# Mutations in a minibinder against a restriction-modification specificity protein

The target is a type I restriction modification DNA specificity domain-containing protein.

Target sequence: MHTYYGIWTTTTKSFTNPSLAAKIRRAAPGDLIVATTSEDDAALAKATAWLGDCDVAVSGDAYIYRHTLDPRYVAYFFQSEQFQDQKVRHITGTKVRRISGESLGKIRIPVPPLAVQREIARILDQFTQLEARRQQYAFYRN

Starting binder sequence: MISKKELKKIAIKLLDEFFKIVEEIFESNKDAFKWLIGGGSEDDAKEVVKSSYEILVDIFKKKLKR

Here is the predicted structure of the unmutated complex.
């Protein structure tokens, strides 16, 4: 596994400084919003790419994962077994499970050419939309 | 409207399309593996692309189980 230079180093440094008390934390377009606590290890670190056209306020329990990659590609990576295998090494806590922003910054993600990242995101978006429509259709027919 | 069997067929077709794009990138730019951050070999580039392909497979498998 070769080093995926840039993304996780930049993200780690961005997260080491955002928690000034009493300030509203905001996700910019392209940021990934990551749940950092959960009672369910499977739900821990679930992530959503913010693709709106303006900054959005996020809850204090959310981690803003900033990167230089395709935002949808990164969001899909967080659903992959590659991410899950790395995540389990960083989980702490007993009843309420936690993963720190520092630990998220250590996650290694493959960085293929941007064209490849976009194609992966396009394929998965298309497949997800088809799968969602199939489930909606099946629901209404029952 | 799309059956699970048809959805699986679409997944296979999309994977084939992905490999065609990867082939085009490597054929038209044989030294293009210099796009790797920090430099690297052709084997490094192939490993990165293989790792990113596994993202597709993982997610297809998860969605097809539903």

All structures and binding outcomes here are computed predictions rather than measurements.

## Ser52Asn

Ser52Asn sharply reduces predicted binding. Ser52, on the binder's second helix, rests against target Pro112, and there may be no room for a longer side chain. The variant cannot be placed reliably on the target, so that explanation is tentative. The starting design stays.

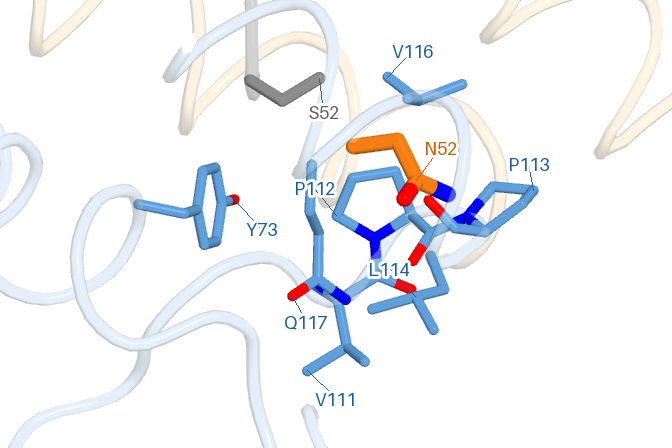
Ser52Asn laid onto the earlier pose near target Pro112 and Val116, with the old side chain gray, the new one orange and target residues blue. Dashes in these pictures mark polar contacts in a single prediction; the discussion ignores those that don't recur across predictions.

## Ile37Asn

Predicted affinity is higher with Ile37Asn. The loop isoleucine lies against target Val111, whereas asparagine hydrogen-bonds to target Tyr65 and the Ile107 backbone. Nearby, binder Ala32 and Phe33 pick up target Pro113 and Pro112. The loop may simply sit better with a polar residue here. This becomes the best design so far.

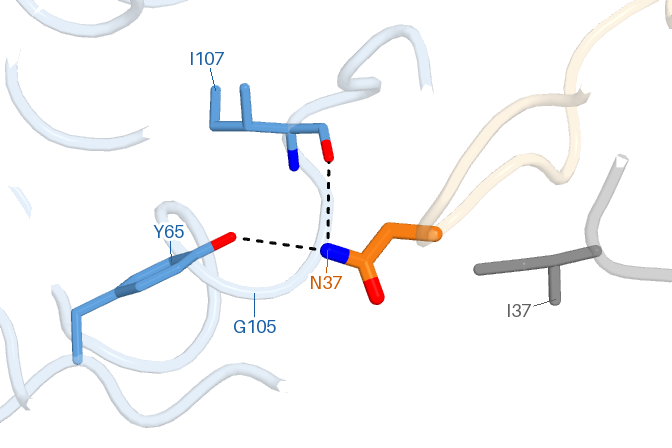
Ile37Asn near target Tyr65, Gly105 and Ile107, with the old binder laid onto the new pose.

## Arg66Lys

Arg66Lys lowers predicted affinity. The binder's terminal arginine lies against target Gln135, while lysine only grazes that residue and its neighbors Glu131 and Arg134. Since the charge is conserved, the cost may come from looser packing, here and at binder Ala32 and Phe33. Arg66 stays.

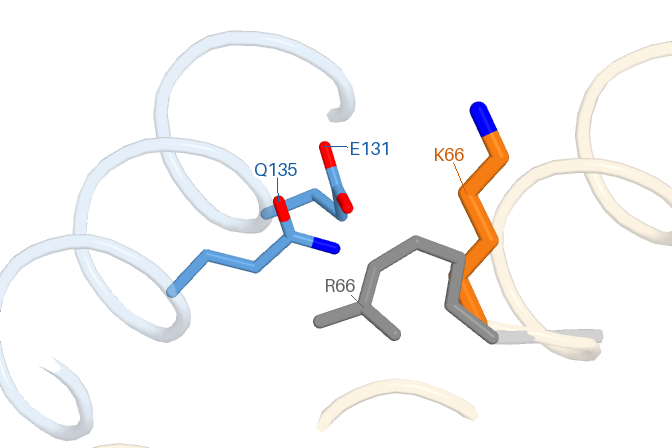
Arg66Lys beside target Glu131 and Gln135.

## Ile2Arg

With Ile2Arg, predicted binding is reduced. Both side chains reach target Leu130 from the binder's N-terminal loop, but a branched hydrocarbon is probably a better partner for leucine than a flexible, charged chain. The mutation is dropped.

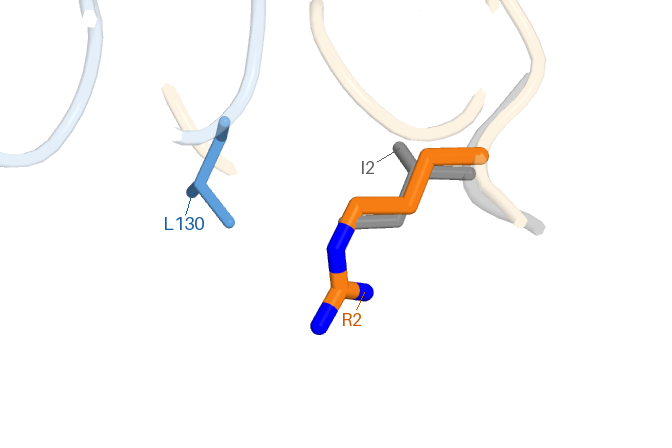
Ile2Arg beside target Leu130.

## Phe60Met

Phe60Met leaves predicted binding essentially unchanged. From the second helix, phenylalanine covers target Ile123, Leu124 and Phe127. Methionine gives up Leu124 but keeps the others, apparently supplying enough nonpolar surface for this patch. With nothing gained, Phe60 stays.

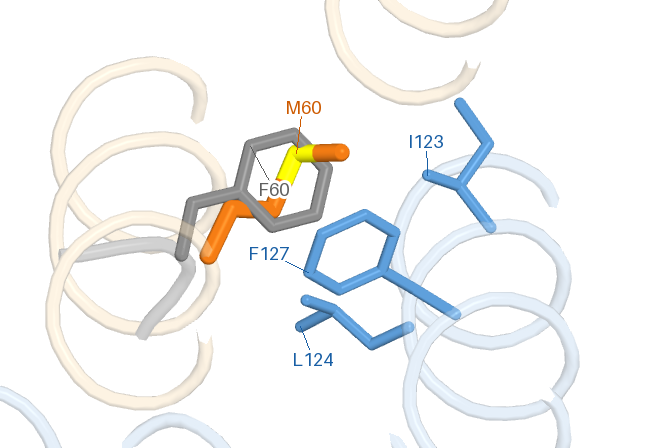
Phe60Met with target Ile123, Leu124 and Phe127.

## Leu7Tyr

Predicted affinity is far lower for Leu7Tyr. On the first helix, leucine meets target Phe127, Leu130 and Glu131. Tyrosine keeps these, reaches target Arg134 and hydrogen-bonds to the Leu130 backbone, so the local contacts do not explain the loss. Its bulk may shift the binder, since distant binder Lys34 loses its backbone hydrogen bond with target Val111. Leu7 is retained.

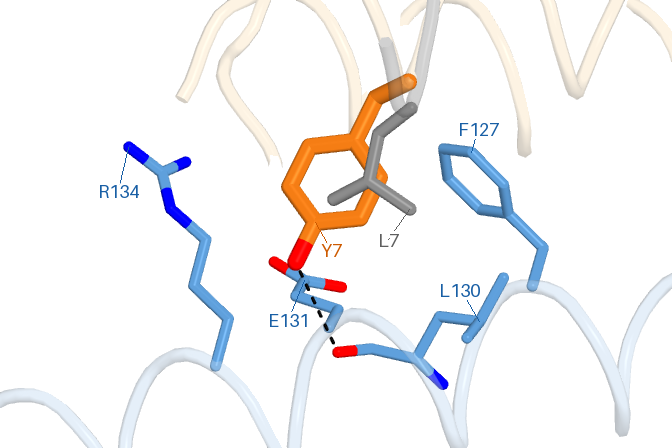
Leu7Tyr among target Phe127, Leu130, Glu131 and Arg134.

## Ile55Ala

Ile55Ala reduces predicted binding. Isoleucine extends from the second helix to the rings of target Tyr73 and Phe77, while alanine reaches only Phe77. A methyl group probably leaves this aromatic patch underfilled, and Ile55 stays.

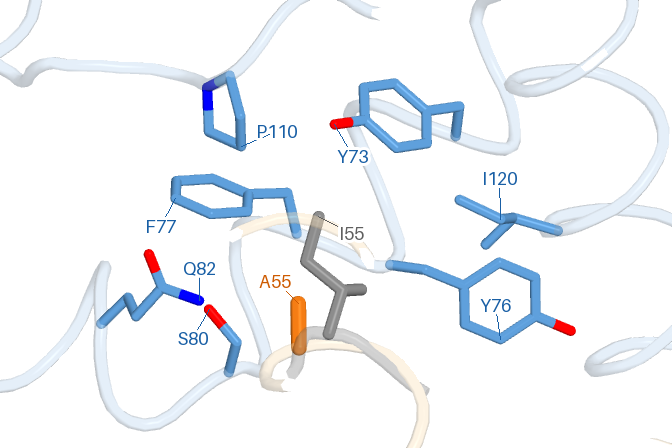
Ile55Ala with surrounding target residues, including Tyr73, Tyr76 and Phe77.

## Ile2Tyr

The Ile2Tyr variant has lower predicted affinity and is set aside. Tyrosine touches target Leu130 just as isoleucine does, but binder Lys34 loses its backbone pairing with target Val111. The ring may fit less well than a compact aliphatic group.

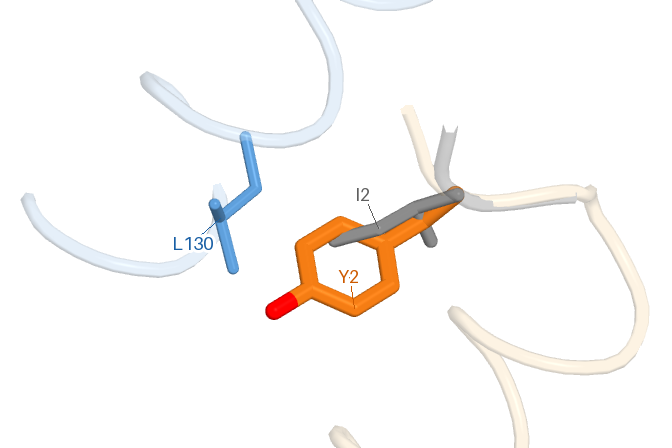
Ile2Tyr next to target Leu130.

## Ile2Met

Ile2Met also reduces predicted binding. Methionine lets go of target Leu130 and merely brushes target Arg134. Taken with arginine and tyrosine, this suggests that isoleucine's short, branched shape matters beyond its hydrophobicity. Ile2 remains.

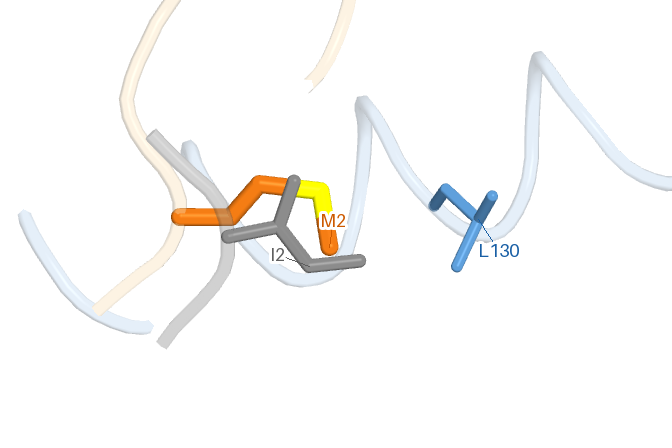
Ile2Met shown with target Leu130.

## Gly40Gln

Predicted affinity is lower with Gly40Gln. Neither residue makes a lasting contact with the target, so the effect is presumably indirect. Glycine may permit a loop conformation that glutamine disfavors, which would fit the loss of contacts from binder Ala32, Phe33 and Lys34. Gly40 is kept.

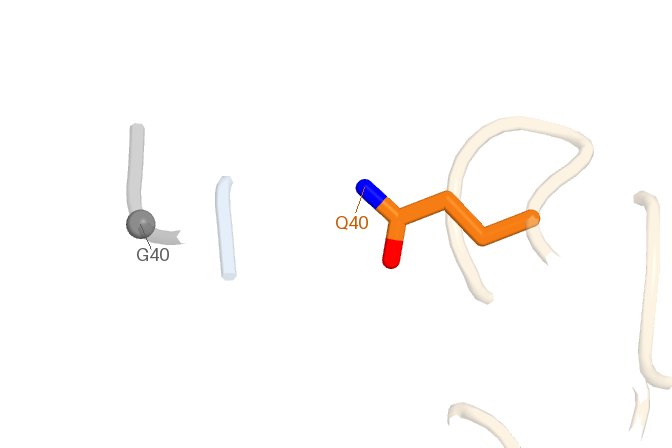
Gly40Gln with the old binder laid onto the new pose and no target residue close enough to draw.

## Ile25Glu

Ile25Glu improves predicted binding. On the first helix, isoleucine touches target Pro113; glutamate keeps that contact and adds target Val116. It forms no salt bridge itself, though one appears between binder Glu47 and target Arg108. Its methylenes may supply the packing while the carboxylate stays in water. The best design so far now carries Ile25Glu/Ile37Asn.

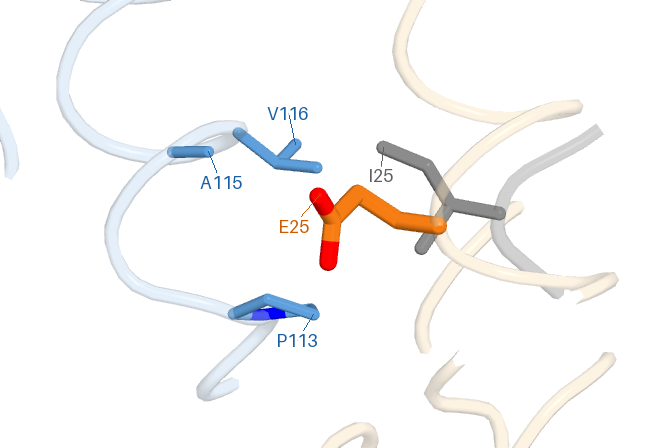
Ile25Glu near target Pro113, Ala115 and Val116.

## Leu14Phe

Leu14Phe makes no appreciable difference to predicted affinity. The ring keeps this first-helix position in contact with target Ile123 and Phe127 and adds target Gln126. Leucine seems to cover the useful nonpolar surface already, and it stays.

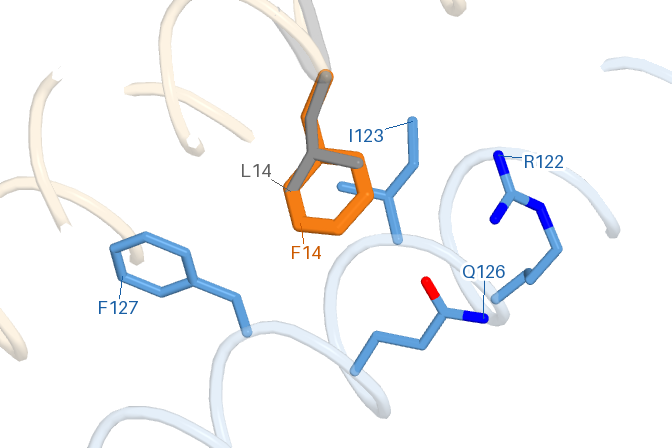
Leu14Phe with target Arg122, Ile123, Gln126 and Phe127.

## Leu36Ile

Predicted binding holds steady with Leu36Ile. In the binder's strand, either residue lies against target Ile109 and pairs with its backbone. Isoleucine also touches target Leu69 and Val111, but the shared backbone pairing may matter more. Leu36 remains.

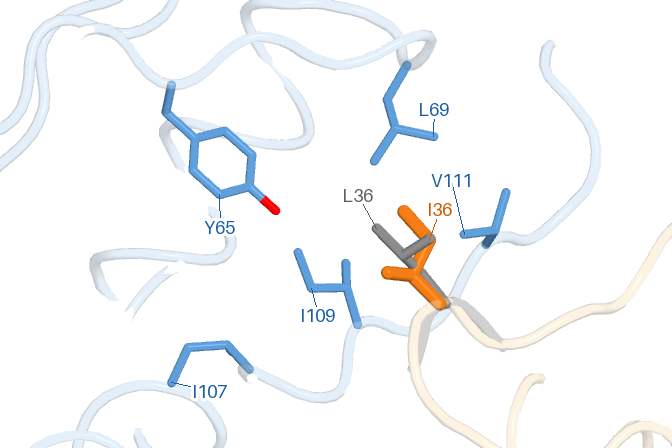
Leu36Ile near target Leu69, Ile109 and Val111.

## Phe18Trp

Phe18Trp gives about the same predicted affinity and is not carried forward. Phenylalanine on the first helix contacts target Ile120, and tryptophan also spreads over target Val116, Glu119 and Ile123. Losing the salt bridge from binder Glu47 to target Arg108 may offset that extra packing.

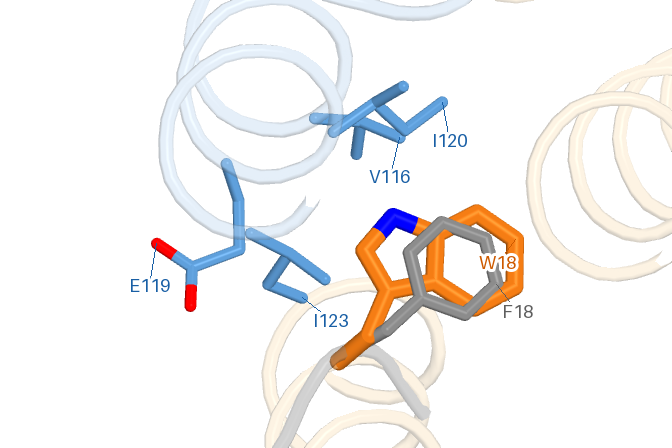
Phe18Trp among target Val116, Glu119, Ile120 and Ile123.

## Arg66Ser

With Arg66Ser, predicted binding is effectively unchanged. In the best design so far, arginine forms a salt bridge with target Glu131, and its backbone hydrogen-bonds to target Arg134 and Gln135. Serine only hydrogen-bonds to Glu131. Given the lysine result, positive charge does not seem to be what counts at this terminus. Arg66 stays.

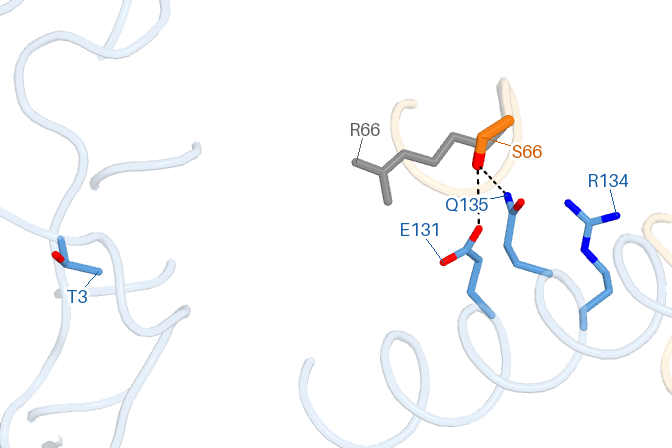
Arg66Ser near target Glu131, Arg134 and Gln135.

## Ile59Gln

Ile59Gln greatly lowers predicted affinity. Isoleucine on the second helix nestles against target Tyr76, Gln79 and Leu124, whereas glutamine finds no stable partner. Binder Lys62 also loses its hydrogen bond to the target Gln79 backbone. An amide is probably too costly to bury in this largely nonpolar site, and Ile59 is retained.

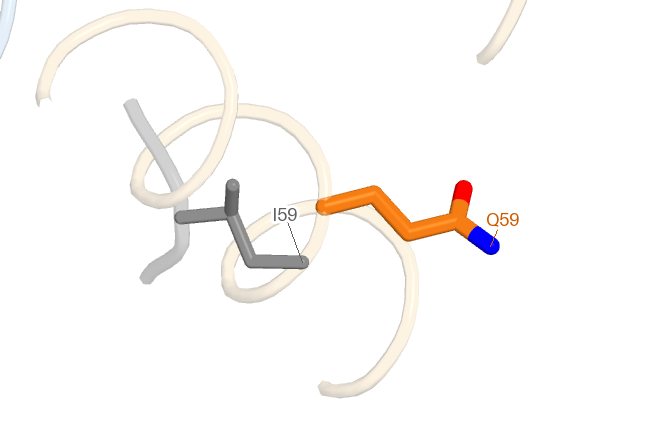
Ile59Gln with the old binder superposed on the new pose and no target residue within drawing range.

## Asn37Asp

Predicted affinity is about level for Asn37Asp. Asparagine now hydrogen-bonds to the backbone of target Gly105 and Ile107, while aspartate has no persistent contact. Those bonds therefore look dispensable, and the earlier gain may owe more to replacing isoleucine with a small polar residue. Asn37 is kept.

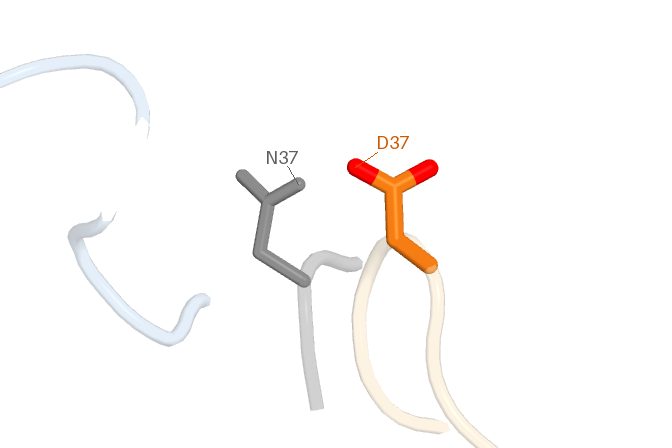
Asn37Asp with the old binder laid onto the new pose and no target residue near enough to show.

## Leu14Gln

Leu14Gln reduces predicted binding. Glutamine keeps target Ile123 and hydrogen-bonds to target Gln126, but loses leucine's contact with target Phe127. Since phenylalanine is tolerated here, nonpolar cover of Phe127 seems worth more than the new hydrogen bond. Leu14 stays.

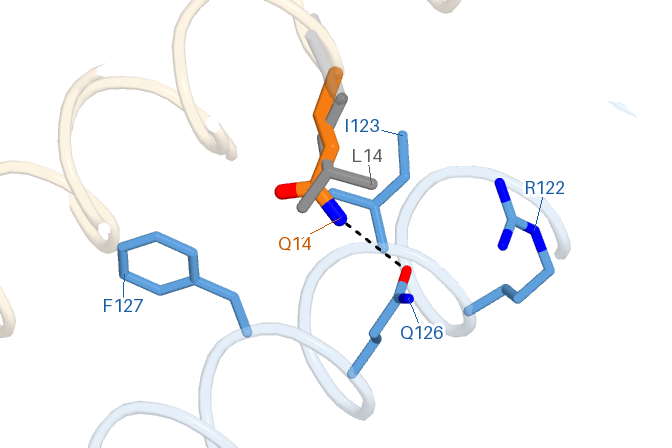
Leu14Gln with target Arg122, Ile123, Gln126 and Phe127.

## The final design: Ile25Glu/Ile37Asn

The best design overall carries Ile25Glu/Ile37Asn. Its predicted affinity is far higher than the starting design's, and its interface is modelled with confidence.

Final binder sequence: MISKKELKKIAIKLLDEFFKIVEEEFESNKDAFKWLNGGGSEDDAKEVVKSSYEILVDIFKKKLKR

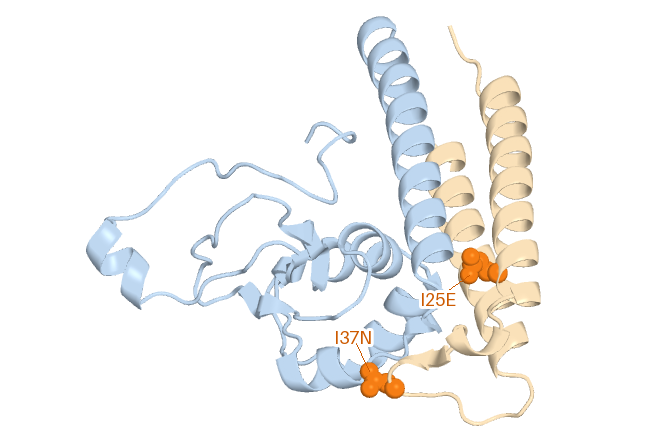
The final complex, with the target pale blue, the binder pale orange, and binder Glu25 and Asn37 as orange spheres.

## What this target wants from a binder

The predictions favor a hydrophobic face spread over two helices. Binder Ile55 and Ile59 cover the target's Tyr73, Tyr76, Phe77 and Leu124, while binder Leu7, Leu14 and Phe60 gather around target Phe127 and binder Ile2 meets target Leu130. Binder positions 2, 7, 55 and 59 do best with their branched aliphatic residues, whereas 14, 18 and 60 accept another large nonpolar side chain.

Alongside, binder Lys34 and Leu36 pair with the backbone of target Val111 and Ile109. Around this strand, the predictions favor glutamate at binder position 25, asparagine or aspartate at 37, and glycine at 40.

They argue most strongly against asparagine in place of the binder's small Ser52, tyrosine at 7 and glutamine at 59, and also against trimming Ile55 or making Leu14 polar. Extra contacts alone are a poor guide to higher predicted affinity.